Engineer: The target is a bacterial MIP18 family-like domain-containing protein: MSENTMTLRDRIEEVLRTVYDPEIPVNILELGLVYEIRIGENNRIGITMTLTAPGCPVAGDIIREVDEKVRDIDGVSDVDVTLTFDPPWNKEMMSEEARLELGFM

The starting nanobody, numbered sequentially along its chain, is: EVQLLESGGGEVQPGGSLRLSCAASGFTDDYYAMSWYRQAPGKQREWVSHIFSDGRTFYAESVKGRFTISRDNAKNTLYLQMSSLRAEDTAVYYCARFDYEGGRAVRVWGQGTLVTVKP

This is the structural model for those sequences.
């Protein structure tokens, strides 16, 4: 199938793979920092995410980057990014690929 | 309008088992990720377990191997099967999920169900 059949969710995930944690050299999707991706009415996007530590000084920059990049996807009408620390993130939430890359296996 | 209602709490001897249920109603989205928390007397509420929308499950270290989270989407019901119960598991247990009204995620809590593990 051609790339023309990519879903909006696929495009959002692709974008999220370009956003990185400031301390761990892995994108936020593979780190398991993205808890939920919601596509609502009129392609309004809700993203619920966390960070590896609650006191991250660049939390606002990461949230803004996610908002901006997802908002730039064709057909997206609005974006709401919610930061939460419940449930607490832990390294078991990382993808298998990320764990292998970082040597946790 | 949105509601979470826990049930199944009670008194049990050490080493015993209980199954908690959480009935969800009034939510208008297809978000199914849910959590269990607990709050022991005089302590802060602490996370116990989470099940993501894709079915992956995670547990606090203190309950791994003893508790199992599961979900029945047809009944909109979350479960926590607890076994090998210990005195330190005594707490009010809460279920929780996000409500995405207006695109913003707001955490919704149930009223809690008391689990008492007798000495």
């Amino acid at each position: 199938m051609s790339e023309n059949t990519m879903t909006l969710r696929d495009r959002i995930e692709e974008v999220l793979r370009t956003v990185y944690d400031p301390e761990i050299p892995v994108n936020i999707l593979e780190l398991g920092l993205v808890y939920e991706i919601r596509i609502g009415e009129n392609n309004r996007i809700g993203i619920t995410m966390t960070l590896t530590a609650p006191g991250c000084p660049v939390a606002g920059d990461i949230i803004r980057e996610v908002d901006e990049k997802v908002r730039d996807i064709d057909g997206v009408s609005d974006v709401d990014v919610t930061l939460t620390f419940d449930p607490p993130w832990n390294k078991e939430m990382m993808s298998e690929e990320a764990r292998l890359e970082l040597g946790f296996m | 309008e949105v509601q979470l209602l826990e049930s199944g709490g009670g008194e049990v001897q050490p080493g015993g088992s209980l199954r908690l249920s959480c009935a969800a109603s009034g939510f208008t989205d297809d978000y199914y990720a849910m959590s269990w928390y607990r709050q022991a007397p005089g302590k802060q509420r602490e996370w116990v377990s989470h099940i993501f929308s894709d079915g992956r499950t995670f547990y606090a270290e203190s309950v791994k191997g003893r508790f199992t989270i599961s979900r029945d989407n047809a009944k909109n019901t979350l479960y926590l099967q607890m076994s090998s119960l210990r005195a330190e598991d005594t707490a009010v247990y809460y279920c929780a999920r996000f409500d995405y009204e207006g695109g913003r995620a707001v955490r919704v809590w149930g009223q809690g169900t008391l689990v008492t593990v007798k000495p």

Analyst: All structures and binding effects here are computed predictions, not measurements.

Engineer: The first trial is Phe58Val, in the binder's CDR2. What happens?

Analyst: It is predicted to improve binding. Valine still rests against target Glu92 and Met93, but the binder shifts. Its Phe52 reaches target Gly32, and its Arg56 hydrogen-bonds to the target backbone at Leu29 and Glu30, while its Ser53 loses a hydrogen bond to target Glu36. The smaller side chain may let CDR2 settle differently. This becomes the working design.

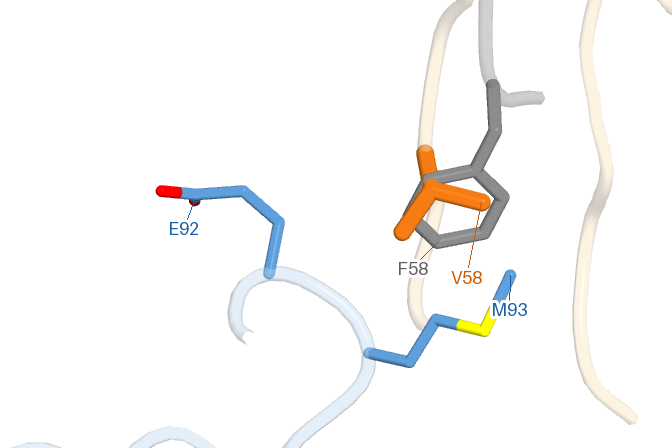
Phe58Val beside target Glu92 and Met93, with the old side chain gray, the new one orange and target residues blue. Each close-up shows one of several predicted models, with close polar atoms joined by dashes; only those that persist from model to model count as bonds in the text.

Engineer: What about Phe98Pro, in CDR3?

Analyst: That is predicted to be strongly deleterious. The phenylalanine ring lies against target Tyr35, Glu36, Thr48 and Thr84, and the variant has no reliable placement. Proline probably covers too little of this strand surface, and may also distort the loop's backbone.

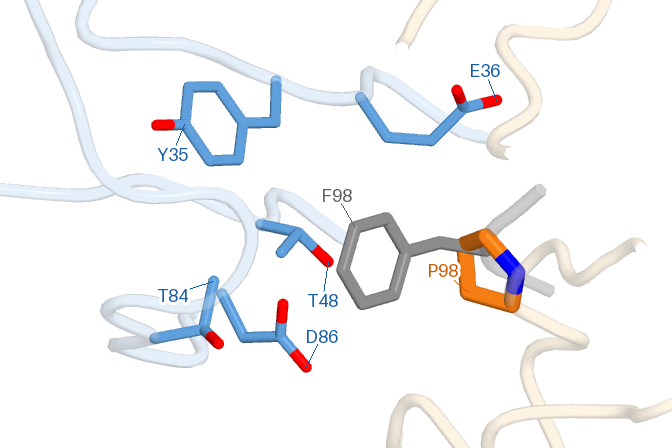
Phe98Pro with target Tyr35, Glu36, Thr48 and Thr84.

Engineer: And Phe98Thr at the same position?

Analyst: Threonine is predicted to impair binding. It keeps no stable contact where the ring was, and the binder shifts, losing the recently gained contacts with target Leu29, Glu30 and Gly32. Since threonine lacks proline's backbone restriction, the missing ring itself seems to matter. Phe98 stays.

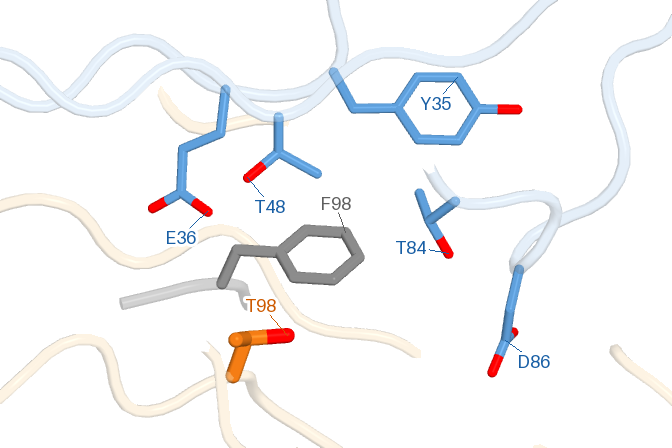
Phe98Thr with target Tyr35, Glu36, Thr48 and Thr84.

Engineer: How does Asp29Tyr fare in CDR1?

Analyst: It is predicted to impair binding severely. In the working design, the aspartate forms a salt bridge with target Arg9, whereas the variant cannot be positioned with confidence. Tyrosine removes the negative charge and adds bulk, and either could be responsible.

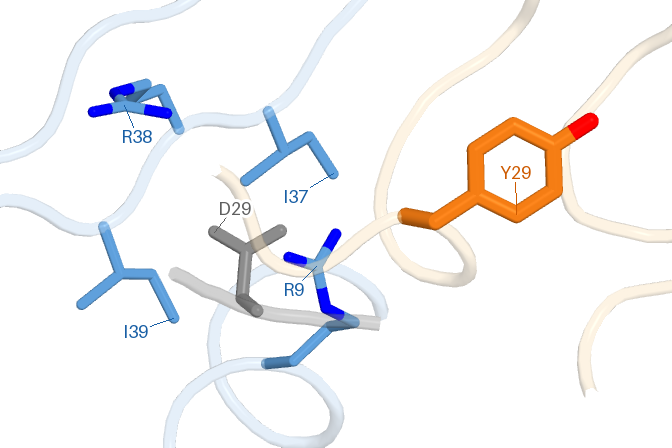
Asp29Tyr laid onto the earlier design's pose, with target Arg9, Ile37, Arg38 and Ile39.

Engineer: What does Tyr100Arg do in CDR3?

Analyst: This change is predicted to be beneficial. Tyrosine lies against target Arg38, Arg44, Gly46 and Asp80, hydrogen-bonding to Arg44 and Asp80. Arginine forms a salt bridge with Asp80, still touches Arg44 and hydrogen-bonds to its backbone. Binder Asp29 also gains contact with target Arg38, Ile39 and Gly40. The gains appear to outweigh putting a positive charge near the target's arginines. Arg100 joins the working design.

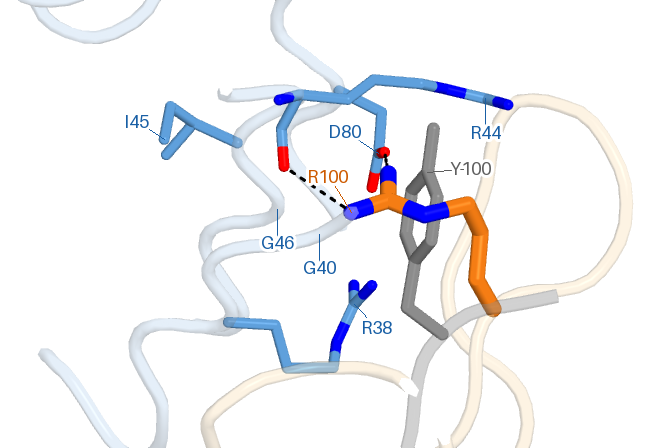
Tyr100Arg among target Arg38, Arg44, Gly46 and Asp80.

Engineer: Back in CDR1, what comes of Asp30Ser?

Analyst: A strongly deleterious effect is predicted. The aspartate touches target Ile39, and its backbone hydrogen-bonds to target Arg9 and Ile39. Serine could in principle keep those backbone bonds, so the contacts do not fully explain why no dependable pose emerges. Aspartate's charge or its influence on loop shape may matter.

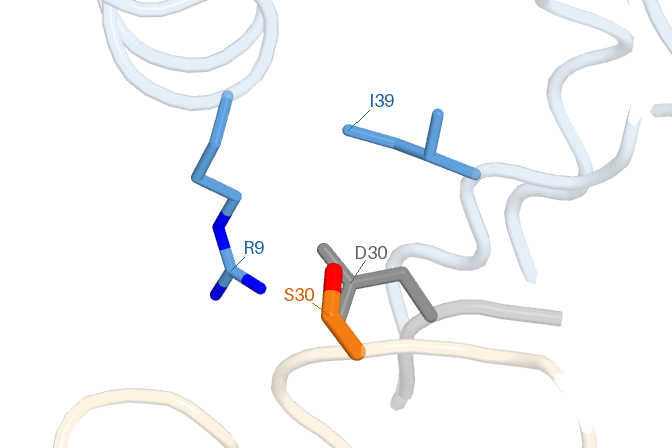
Asp30Ser beside target Arg9 and Ile39.

Engineer: Arg56Glu reverses a charge in CDR2. With what result?

Analyst: The reversal is predicted to impair binding greatly. Arginine hydrogen-bonds to the backbone of target Met93, and with glutamate the binder's position becomes uncertain. Glutamate cannot donate a hydrogen bond to a backbone carbonyl, and nearby acidic target residues might repel it.

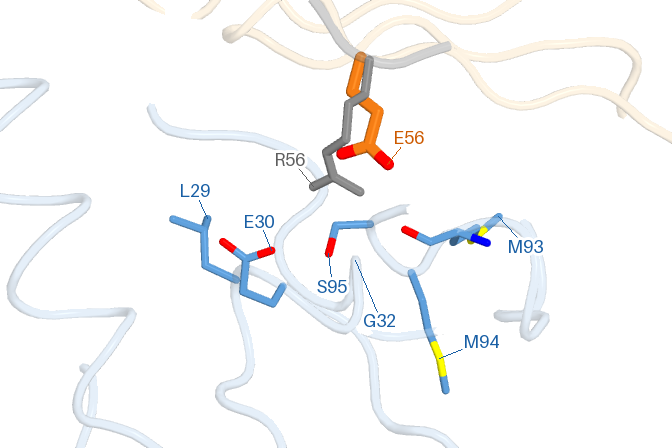
Arg56Glu laid onto the earlier design's pose, with target Leu29, Glu30, Met93 and Ser95.

Engineer: How about Arg100Lys in CDR3?

Analyst: Lysine is predicted to be highly deleterious. Arginine links target Asp80 with the backbone of target Arg44, while the lysine variant has no trustworthy pose. Positive charge alone is apparently insufficient. Arginine's flat guanidinium group can donate hydrogen bonds across a wider span and, like the earlier tyrosine ring, offers a broad face for packing.

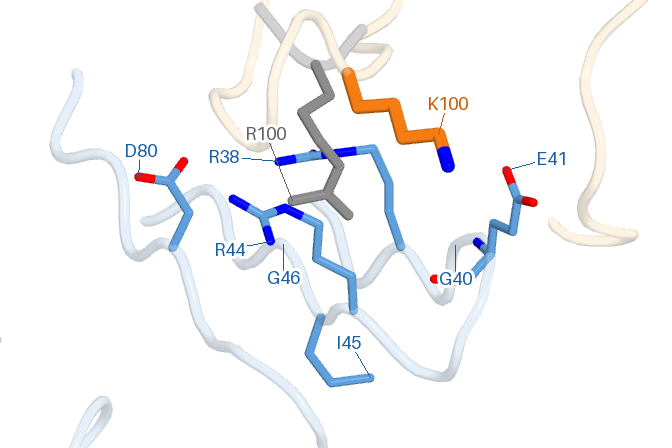
Arg100Lys among target Arg38, Arg44, Gly46 and Asp80.

Engineer: Further along that loop, what happens with Gly102Arg?

Analyst: It is predicted to impair binding sharply. Glycine hydrogen-bonds through its backbone to target Arg44, and the variant cannot be placed reliably. The loop may need glycine's conformational freedom, or the added positive charge may be unwelcome near that target arginine.

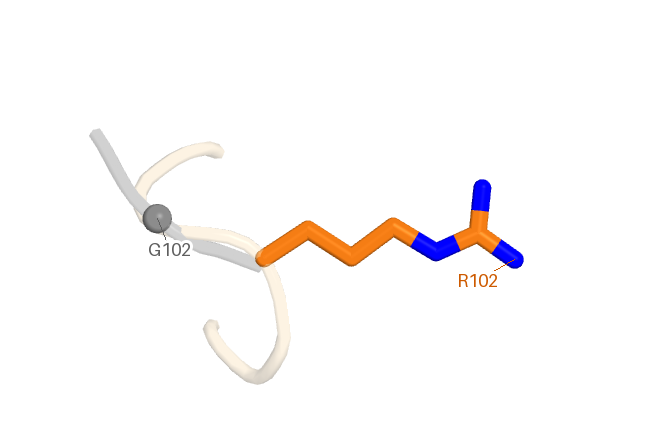
Gly102Arg, with no target residue close enough to be drawn.

Engineer: What is the prediction for Arg107Val, also in CDR3?

Analyst: It is predicted to be strongly deleterious. Arginine lies against target Asp86, forms a salt bridge with it and hydrogen-bonds to its backbone. No convincing pose emerges with valine, probably because a short, nonpolar side chain cannot replace those polar interactions.

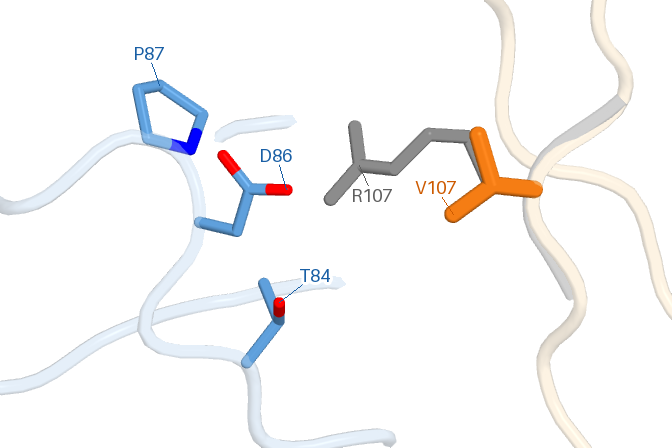
Arg107Val laid onto the earlier design's pose, with target Thr84, Asp86 and Pro87.

Engineer: Returning to CDR2, how does Val58Ile compare?

Analyst: Isoleucine is predicted to impair binding severely. Valine touches target Met93 in the working design, and the slightly larger residue leaves the pose unresolved. The contacts do not explain so large an effect. Size alone cannot either, since the still larger phenylalanine sits here in the starting complex. Val58 stays.

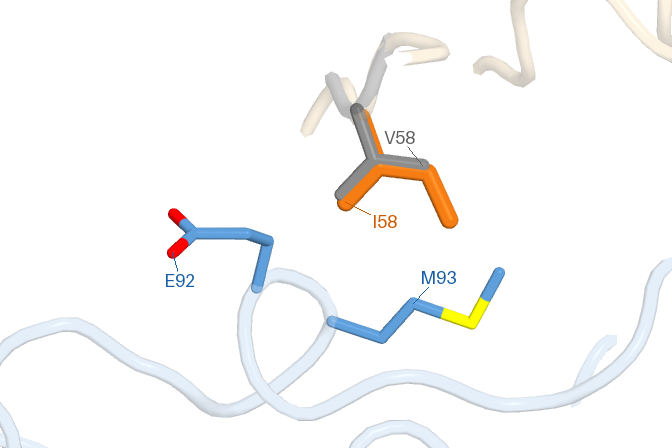
Val58Ile laid onto the earlier design's pose, with target Glu92 and Met93.

Engineer: And Arg56Ser in the same loop?

Analyst: That is predicted to be highly deleterious. The hydrogen bond to the backbone of target Met93 disappears, serine finds no lasting contact, and the binder adopts a different pose. Serine adds no negative charge, so this trial and Arg56Glu together suggest that losing arginine's reach and chemistry is costly in itself.

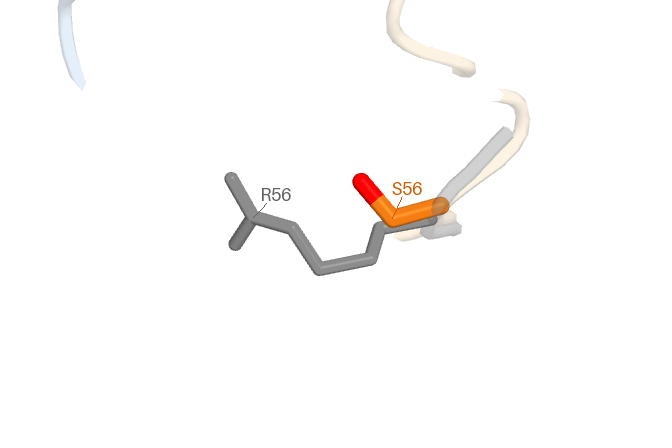
Arg56Ser with the old binder laid onto the new pose and no target residue close enough to be drawn.

Engineer: What follows from Asp29Asn in CDR1?

Analyst: The change is predicted to impair binding greatly. Aspartate now forms a salt bridge with target Arg38 and lies along Arg38, Ile39 and Gly40. Asparagine is nearly the same shape but neutral, and gives no reliable pose. Taken with Asp29Tyr, this points to the negative charge as the important feature.

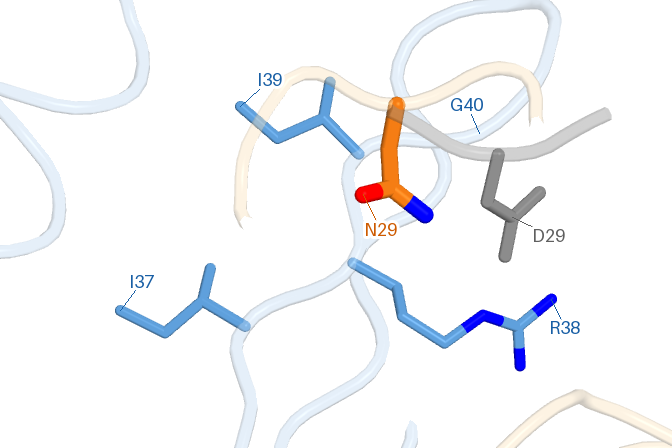
Asp29Asn beside target Ile37, Arg38, Ile39 and Gly40.

Engineer: How does Phe98Tyr fare in CDR3?

Analyst: Tyrosine is predicted to improve binding. In the current working design, phenylalanine touches only target Thr48. Tyrosine contacts target Tyr35, Glu36, Thr48 and Thr84, and hydrogen-bonds to Thr84 and the backbone of Asp86. Its hydroxyl plausibly anchors the ring on this partly polar surface. CDR1 adjusts too: binder Tyr31 gains contact with target Leu29 and Val34, while binder Asp29 loses touch with target Ile39 and Gly40. Tyr98 is carried forward.

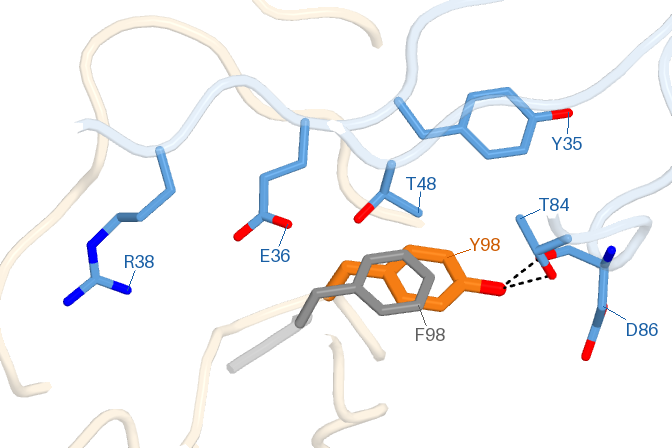
Phe98Tyr with target Tyr35, Glu36, Thr48, Thr84 and Asp86.

Engineer: What about Ala105Ser in that loop?

Analyst: It is predicted to be strongly deleterious. Alanine sits against target Thr82, and with serine the binder has no well-defined placement. A hydroxyl might be costly to bury there without a partner, though this modest contact hardly explains the size of the effect.

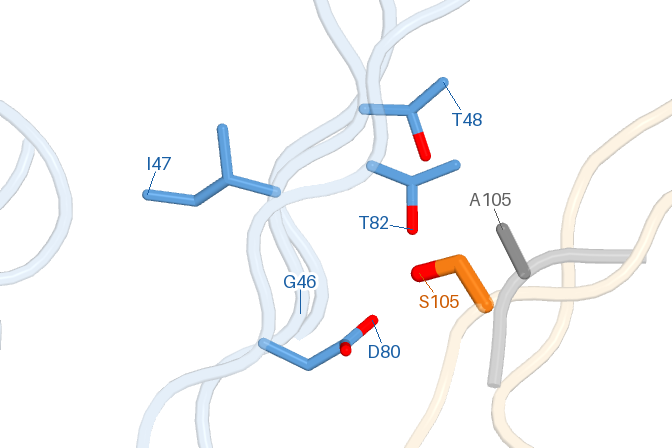
Ala105Ser near target Thr48, Asp80 and Thr82.

Engineer: And Tyr98His, also in CDR3?

Analyst: Histidine is predicted to impair binding severely. Tyrosine spans target Tyr35, Glu36, Thr48 and Thr84, whereas the variant's pose is uncertain. The smaller, more polar ring probably covers less surface and cannot reach the hydroxyl's partners, target Thr84 and the Asp86 backbone.

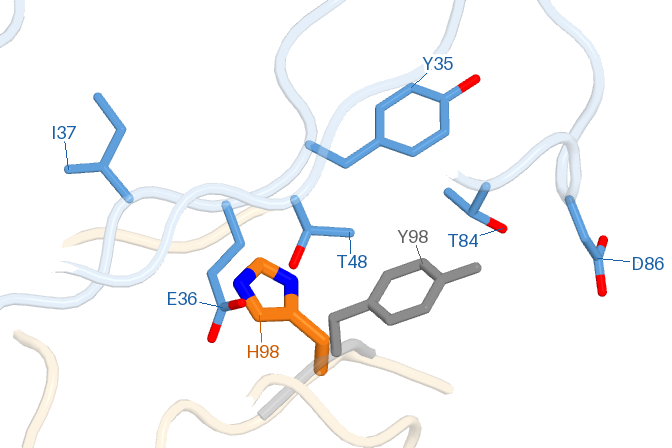
Tyr98His laid onto the earlier design's pose, with target Tyr35, Glu36, Thr48, Thr84 and Asp86.

Engineer: Which design is best overall?

Analyst: The one carrying Phe58Val/Phe98Tyr/Tyr100Arg. It is predicted to bind far better than the starting nanobody, with moderate confidence in its modelled interface.

Its sequence is: EVQLLESGGGEVQPGGSLRLSCAASGFTDDYYAMSWYRQAPGKQREWVSHIFSDGRTVYAESVKGRFTISRDNAKNTLYLQMSSLRAEDTAVYYCARYDREGGRAVRVWGQGTLVTVKP

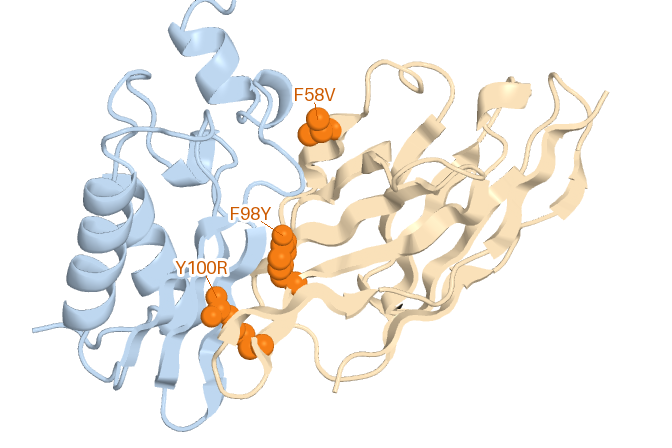
The whole final complex, with the target pale blue, the binder pale orange and the side chains changed by Phe58Val/Phe98Tyr/Tyr100Arg as orange spheres.

Engineer: So what does this target want from a binder?

Analyst: In CDR3, the predictions favor tyrosine at 98, covering the target's strands and hydrogen-bonding near Thr84. They also favor arginines facing target acids: binder Arg100 pairs with Glu36 and Asp80 in the final model, and binder Arg107 with Asp86. Small Gly102 and Ala105 are each preferred to the replacement tried.

In CDR1, they favor aspartates at 29 and 30, which end up paired with target Arg38 and Arg9. In CDR2, they favor valine at 58 against target Glu92 and Met93, and arginine at 56 reaching the target's backbone. Binder Tyr31, Tyr37, Trp47, His50 and Phe52 supply further packing, although no trial tests them.

The predictions argue against neutralizing those charges, removing the ring at 98 or assuming that a similar residue will serve. Lysine for arginine at 100, asparagine for aspartate at 29 and isoleucine for valine at 58 are all predicted to impair binding greatly, which suggests that this surface needs charge, reach and shape matched together.